# Reshaping a minibinder against an acyl carrier protein

Our target was an acyl carrier protein from Alphaproteobacteria, one of a family that carries growing fatty acid chains between enzymes. The site was a mostly helical surface where acidic side chains surround exposed isoleucine, tyrosine and methionine.

The target sequence: MTGRTTVIDIANGVREVIEYHLGAAKAGMTEDARLTDLGADSIDLYELVMSLEEKFNINIDDRDAQRLTTVGDTIEFIKSRLS

The starting binder, 73 residues long: SNELAIRYFWDLADGWRRGEVTVEEIIEKFERLPSYAGRVILKHVAGVASSPESKRLVEIVREVLAKKAAAAQ

Folding the sequences together gives this model.
């Protein structure tokens, strides 16, 4: 079965993508941290979402992308799409 | 999604025209992008890019994708 990605793997993967695009340290990425407070502008948010799509092999449409406000929102969204 | 990649391209093109980003910054951004996003841009934008700025950015996407393909071999 291919559905063995754990919650820890998802959270680590999301934080890796955020660190890659925004340069934010993983220690500062609490679940309630807003992506814009970590330094994301609108262009960064496109890049972040497209990298998440590739990393997790999912599709994230524009409406879903607009709902990804915090690190936690993002982790929960990816988790829901992979379960 | 295809829509996100296409909007991303046009927002960058507008930013370059307005002096808000440099071409060097755009190259770095395209190098970090997933390859699928570059392919979507080429498929949907290359045929309709009419301004000098958009044509230049399409060629940059093409060059970045070629570079990534060579590095993967």
């Amino acid at each position: 079965m291919t559905g063995r990605t754990t919650v820890i793997d998802i959270a680590n993967g999301v934080r890796e993508v955020i660190e890659y695009h925004l340069g934010a340290a993983k220690a500062g990425m609490t679940e309630d941290a807003r992506l814009t407070d970590l330094g994301a502008d609108s262009i960064d948010l496109y890049e972040l979402v497209m990298s998440l799509e590739e990393k997790f092999n999912i599709n994230i449409d524009d409406r879903d992308a607009q709902r990804l406000t915090t690190v936690g929102d993002t982790i929960e969204f990816i988790k829901s799409r992979l379960s | 999604s295809n829509e996100l990649a296409i909007r991303y391209f046009w927002d960058l093109a507008d930013g370059w025209r307005r002096g808000e980003v440099t071409v060097e910054e755009i190259i770095e951004k395209f190098e970090r992008l997933p390859s699928y996003a570059g392919r979507v841009i080429l498929k949907h934008v290359a045929g309709v890019a009419s301004s000098p700025e958009s044509k230049r950015l399409v060629e940059i996407v093409r060059e970045v994708l070629a570079k990534k393909a060579a590095a993967a071999q």

Every structure and outcome here was computed, with no affinity measurement behind it. At each step, replacements were made in the best binder so far, the incumbent, and the variant was compared with it.

## Alanine 5 to glutamate, leucine 33 to tyrosine

This pair, in the binder's first helix and a loop, underperformed badly in silico. Ala5 had grazed the target's Met50, while Leu33 had rested against Glu47 and Met50. Added negative charge or ring bulk may have been unwelcome, but the variant had no reliable pose to inspect. The starting design remained the incumbent.

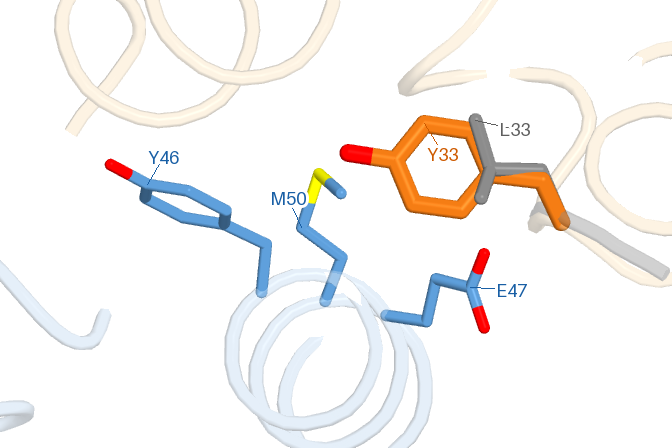
Leucine 33 to tyrosine, overlaid on the earlier pose near Tyr46, Glu47 and Met50, with the old side chain gray, the new one orange and target residues blue. These views use one predicted model apiece and draw its polar contacts as dashes; some don't hold up in repeat predictions, and the text doesn't count them.

## Alanine 5 to isoleucine, lysine 29 to tyrosine

These replacements were predicted to weaken binding greatly, and were dropped. Lys29, in the second helix, had lain against target Ile43 and formed salt bridges with Asp44 and Glu47. Losing its charge plausibly hurt, though the pose was uncertain and Ile5 could have contributed.

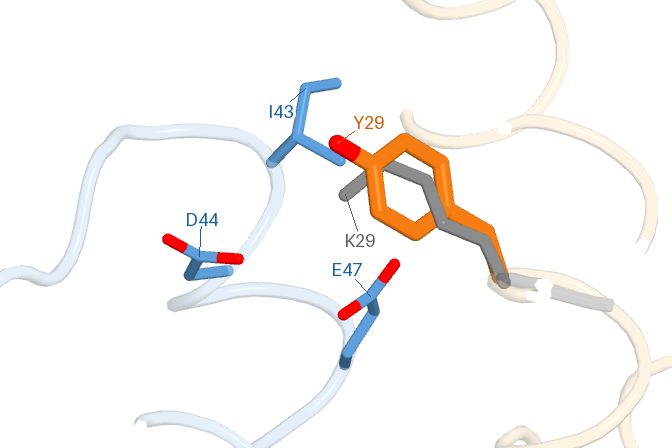
Lysine 29 to tyrosine, overlaid on the earlier pose near target Ile43, Asp44 and Glu47.

## Serine 1 to arginine, tyrosine 8 to asparagine

Here the variant came out far behind in the prediction. The terminal Ser1 had hydrogen-bonded through its backbone to target Glu53. Tyr8, in the first helix, had covered Ile43, Tyr46, Glu47 and Met50 and hydrogen-bonded to Glu47. Asparagine is probably too small for that job, but with paired replacements and no dependable pose, the cause stayed open.

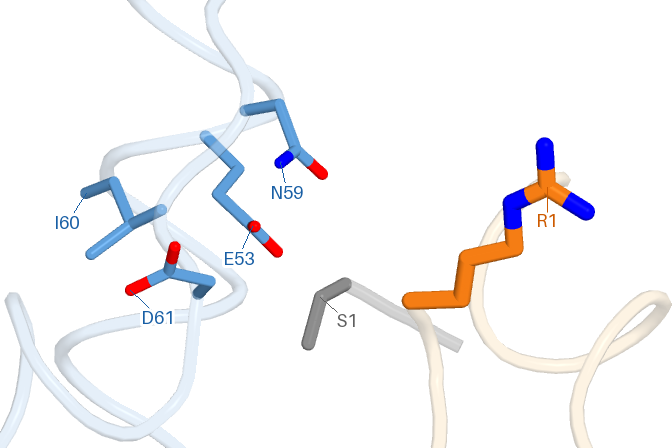
Serine 1 to arginine, overlaid on the earlier pose near target Glu53, Asn59, Ile60 and Asp61.

## Tyrosine 36 to lysine

Lysine at this third-helix position left predicted binding about level, so the incumbent stayed. Tyr36 had contacted target Met50 and hydrogen-bonded to Glu53, whereas Lys36 only brushed Glu54. Apparently the tyrosine's contacts were dispensable.

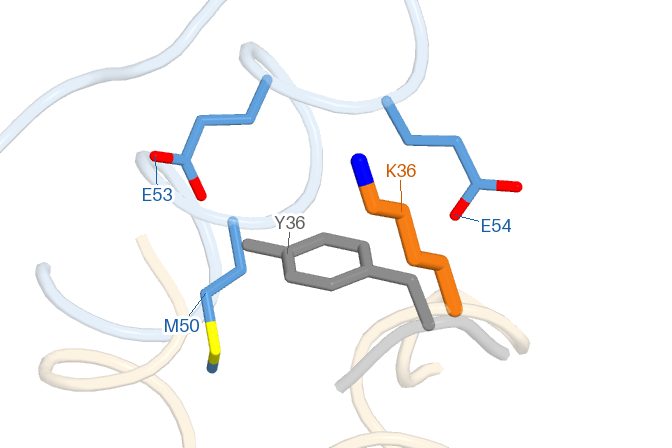
Tyrosine 36 to lysine, with target Met50, Glu53 and Glu54.

## Aspartate 11 to lysine

Reversing this first-helix charge was predicted to impair binding severely. Asp11 had hydrogen-bonded to target Tyr46, and the variant could not be placed with confidence. Even on an acidic target, this spot seemed to prefer a short hydrogen-bond acceptor.

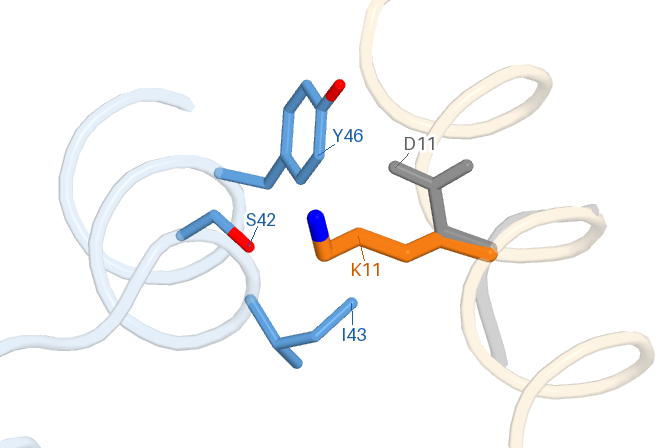
Aspartate 11 to lysine, overlaid on the earlier pose near target Ser42, Ile43 and Tyr46.

## Arginine 7 to leucine, leucine 12 to isoleucine

Together, these first-helix replacements underperformed heavily in silico. Arg7 had leaned on target Tyr46, hydrogen-bonded to it and paired with Asp62, while Leu12 had touched Ile43. Leucine cannot supply those polar bonds, and isoleucine branches closer to the backbone. Either might explain the loss of a reliable pose.

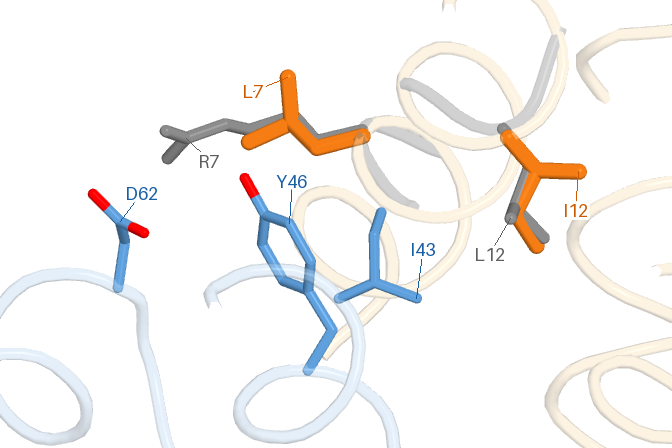
Arginine 7 to leucine and leucine 12 to isoleucine, overlaid on the earlier pose near target Ile43, Tyr46 and Asp62.

## Leucine 12 to phenylalanine

Phenylalanine was predicted to diminish binding. It was hydrophobic like the leucine that met target Ile43, yet its pose was uncertain, suggesting that shape mattered here too.

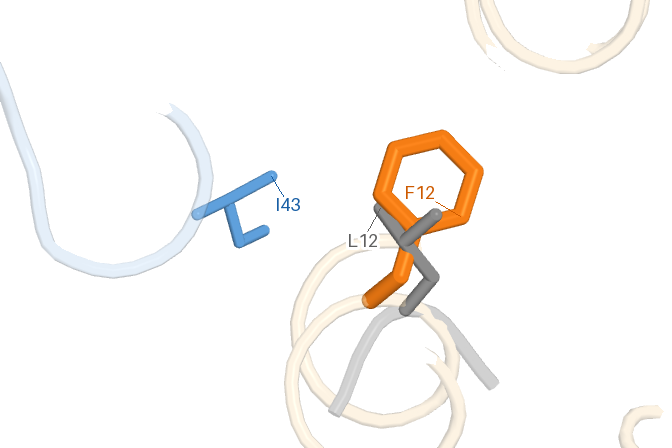
Leucine 12 to phenylalanine, with target Ile43.

## Aspartate 11 to tyrosine, serine 35 to lysine

The prediction put this pair far behind, with no trustworthy pose. Ser35, in the third helix, had only skimmed target Glu54. Losing the aspartate that bonded to Tyr46 seemed the likelier cause, though this step could not separate the two.

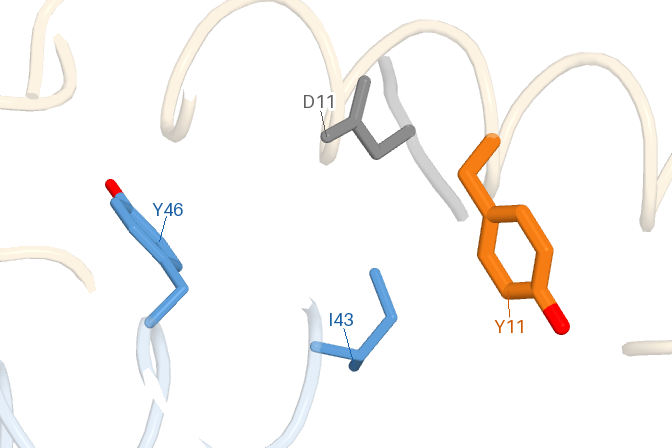
Aspartate 11 to tyrosine, with target Ile43 and Tyr46.

## Proline 34 to isoleucine

This loop replacement was predicted to weaken binding sharply, leaving the starting design in place. Pro34 had sat against target Met50 and Glu54, and the variant found no convincing pose. Proline restricts the backbone, so it may have held the loop in a useful shape.

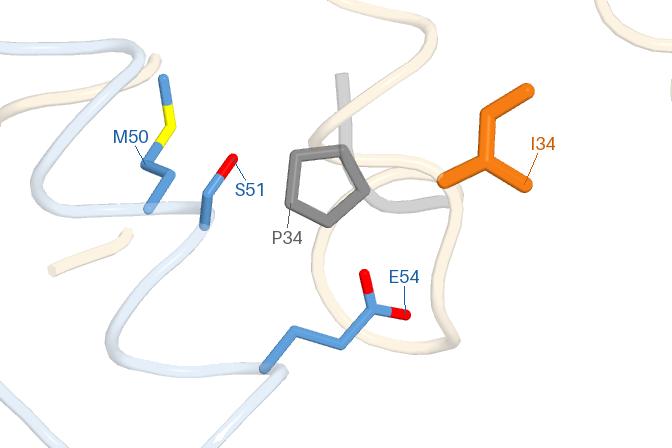
Proline 34 to isoleucine, overlaid on the earlier pose near target Met50, Ser51 and Glu54.

## Lysine 29 to arginine

Arginine outperformed lysine in silico and gave us a new incumbent. It kept the contact with target Ile43 and the salt bridges to Asp44 and Glu47. Elsewhere, binder Leu4 left Ala65, and Arg7 lost its hydrogen bond to Tyr46. The contacts did not explain the gain.

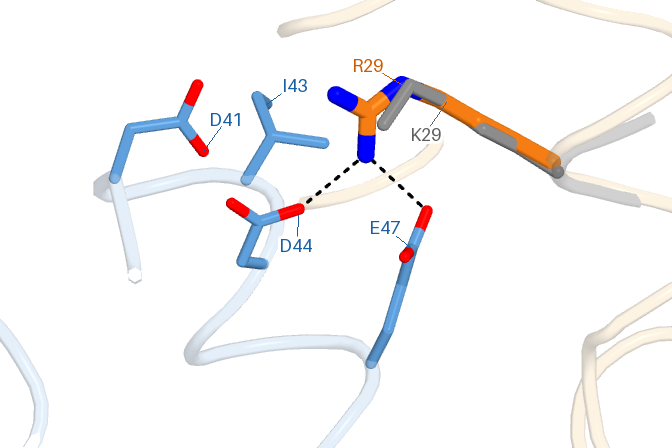
Lysine 29 to arginine, with target Asp41, Ile43, Asp44 and Glu47.

## Leucine 4 to tyrosine

With tyrosine at this first-helix position, the design came out behind in the prediction. Leu4 had nestled among target Tyr46, Val49, Met50 and Asp62. Tyr4 reached Ala65 and hydrogen-bonded to Asp62 but lost Met50. Perhaps the flat ring fitted less well, despite its extra bond.

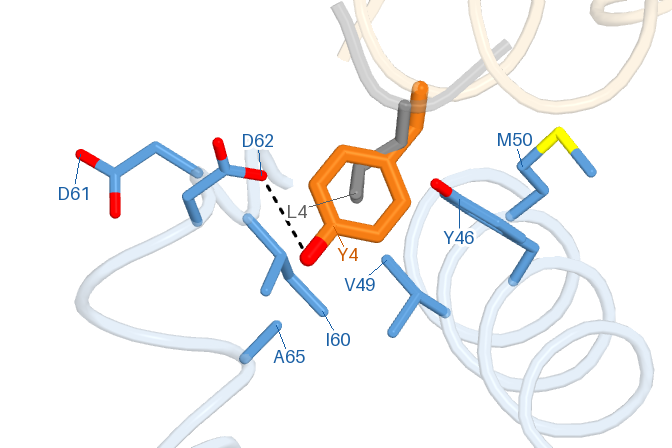
Leucine 4 to tyrosine, with target Tyr46, Val49, Met50, Asp62 and Ala65.

## Alanine 37 to proline

This third-helix replacement was predicted to boost binding greatly, and it was carried forward. Where alanine had hardly reached target Met50, proline settled against it, while binder Pro34 lost that contact. Binder Asp11 now also pressed against Tyr46, Arg32 gained a backbone hydrogen bond to Tyr20, and Glu3 moved away from the like-charged Asp62. Proline is often tolerated near the start of a helix, and here it may have added both rigidity and hydrophobic contact.

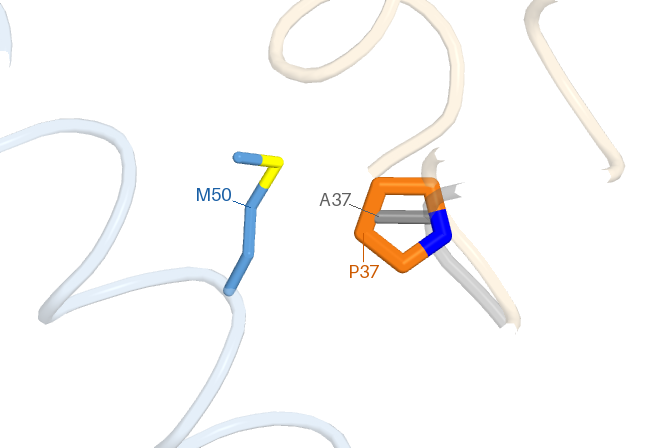
Alanine 37 to proline, with target Met50.

## Alanine 5 to lysine, arginine 29 to lysine

The pair was predicted to strengthen binding and became the incumbent. Lys5 lay against target Met50 and formed a salt bridge with Glu53, as binder Leu4 and Tyr36 gave up Met50. Lys29 kept Ile43 and Glu47 but lacked arginine's bridge to Asp44. Binder Ser1 gained hydrogen bonds to Asn59 and Ile60 and contact with Asp61. Lys5 looked the likelier source of the gain, but it was not tested alone against alanine.

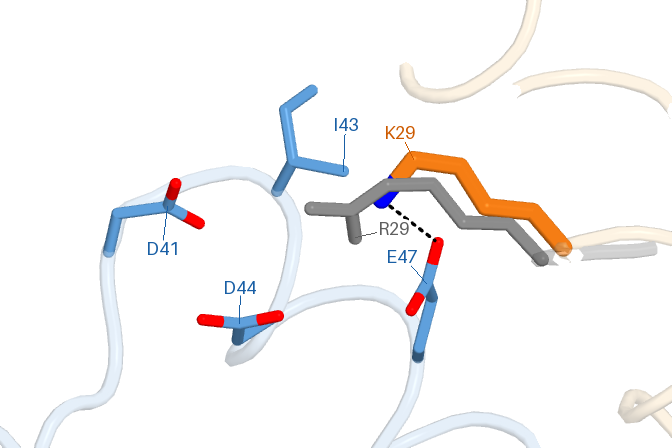
Arginine 29 to lysine, with target Asp41, Ile43, Asp44 and Glu47.

## Arginine 32 to threonine

Threonine at this second-helix position underperformed in silico. It retained the packing and backbone hydrogen bond with target Tyr20, but lost the bond from arginine's side chain to that residue's backbone. It was probably too short to substitute.

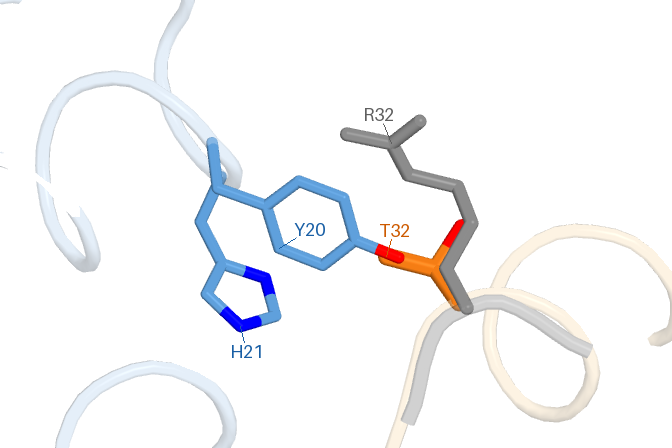
Arginine 32 to threonine, with target Tyr20 and His21.

## Lysine 5 to glutamine

Glutamine was predicted to impair binding greatly. It still touched target Met50, but the salt bridge to Glu53 became a hydrogen bond, and binder Ser1 lost its links to Glu53, Ile60 and Asp61. This single replacement suggested that lysine's positive charge mattered beyond its reach.

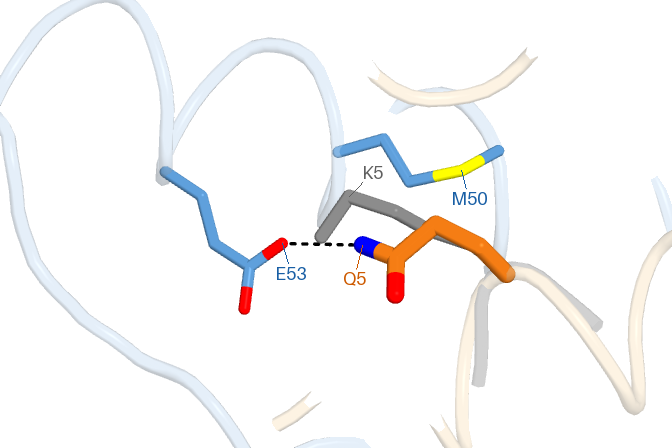
Lysine 5 to glutamine, with target Met50 and Glu53.

## Aspartate 11 to methionine, proline 34 to asparagine

These replacements came out far behind in the prediction and were not kept. Met11 traded aspartate's hydrogen bond and packing with target Tyr46 for contact with Ser42 and Ile43. Asn34 made no lasting contact where proline had met Ser51 and Glu54. The contacts of binder Ser1 also shifted. Both positions had fared poorly when changed alone, so either could have been responsible.

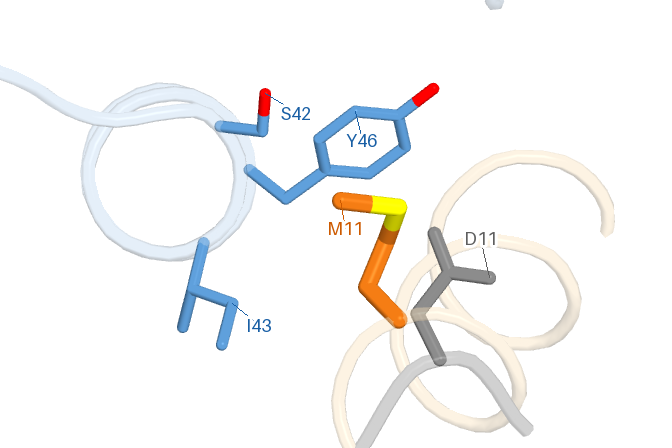
Aspartate 11 to methionine, with target Ser42, Ile43 and Tyr46.

## What this target wants from a binder

The best design carried just two net replacements, alanine 5 to lysine and alanine 37 to proline. It far outperformed the start in silico, with a confidently modelled interface.

Its sequence: SNELKIRYFWDLADGWRRGEVTVEEIIEKFERLPSYPGRVILKHVAGVASSPESKRLVEIVREVLAKKAAAAQ

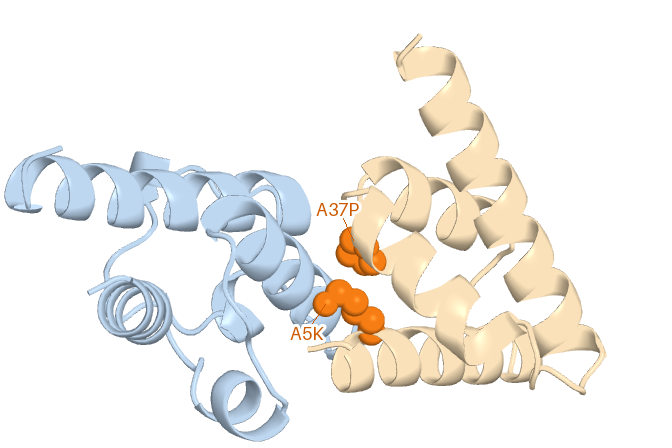
The final complex, with the target pale blue, the binder pale orange and the side chains that differ from the start as orange spheres.

The predictions favored close cover of the target's Ile43, Tyr46, Val49 and Met50, supplied by binder Leu4, Tyr8, Leu12, Leu33 and Pro37. Around that patch, they favored long, positive side chains facing acids: Lys5 at Glu53, Arg7 at Asp62, and lysine or arginine 29 at Glu47. Support for Arg7, Tyr8 and Leu33 came only from contacts and paired replacements.

They also favored a short acceptor, Asp11, facing target Tyr46, the reach of Arg32 to the Tyr20 backbone, and proline at binder position 34, while position 36 tolerated lysine. They argued against aromatic rings at binder positions 4 and 12, giving up the charge at 5, and placing a positive charge at 11 simply because the target was acidic.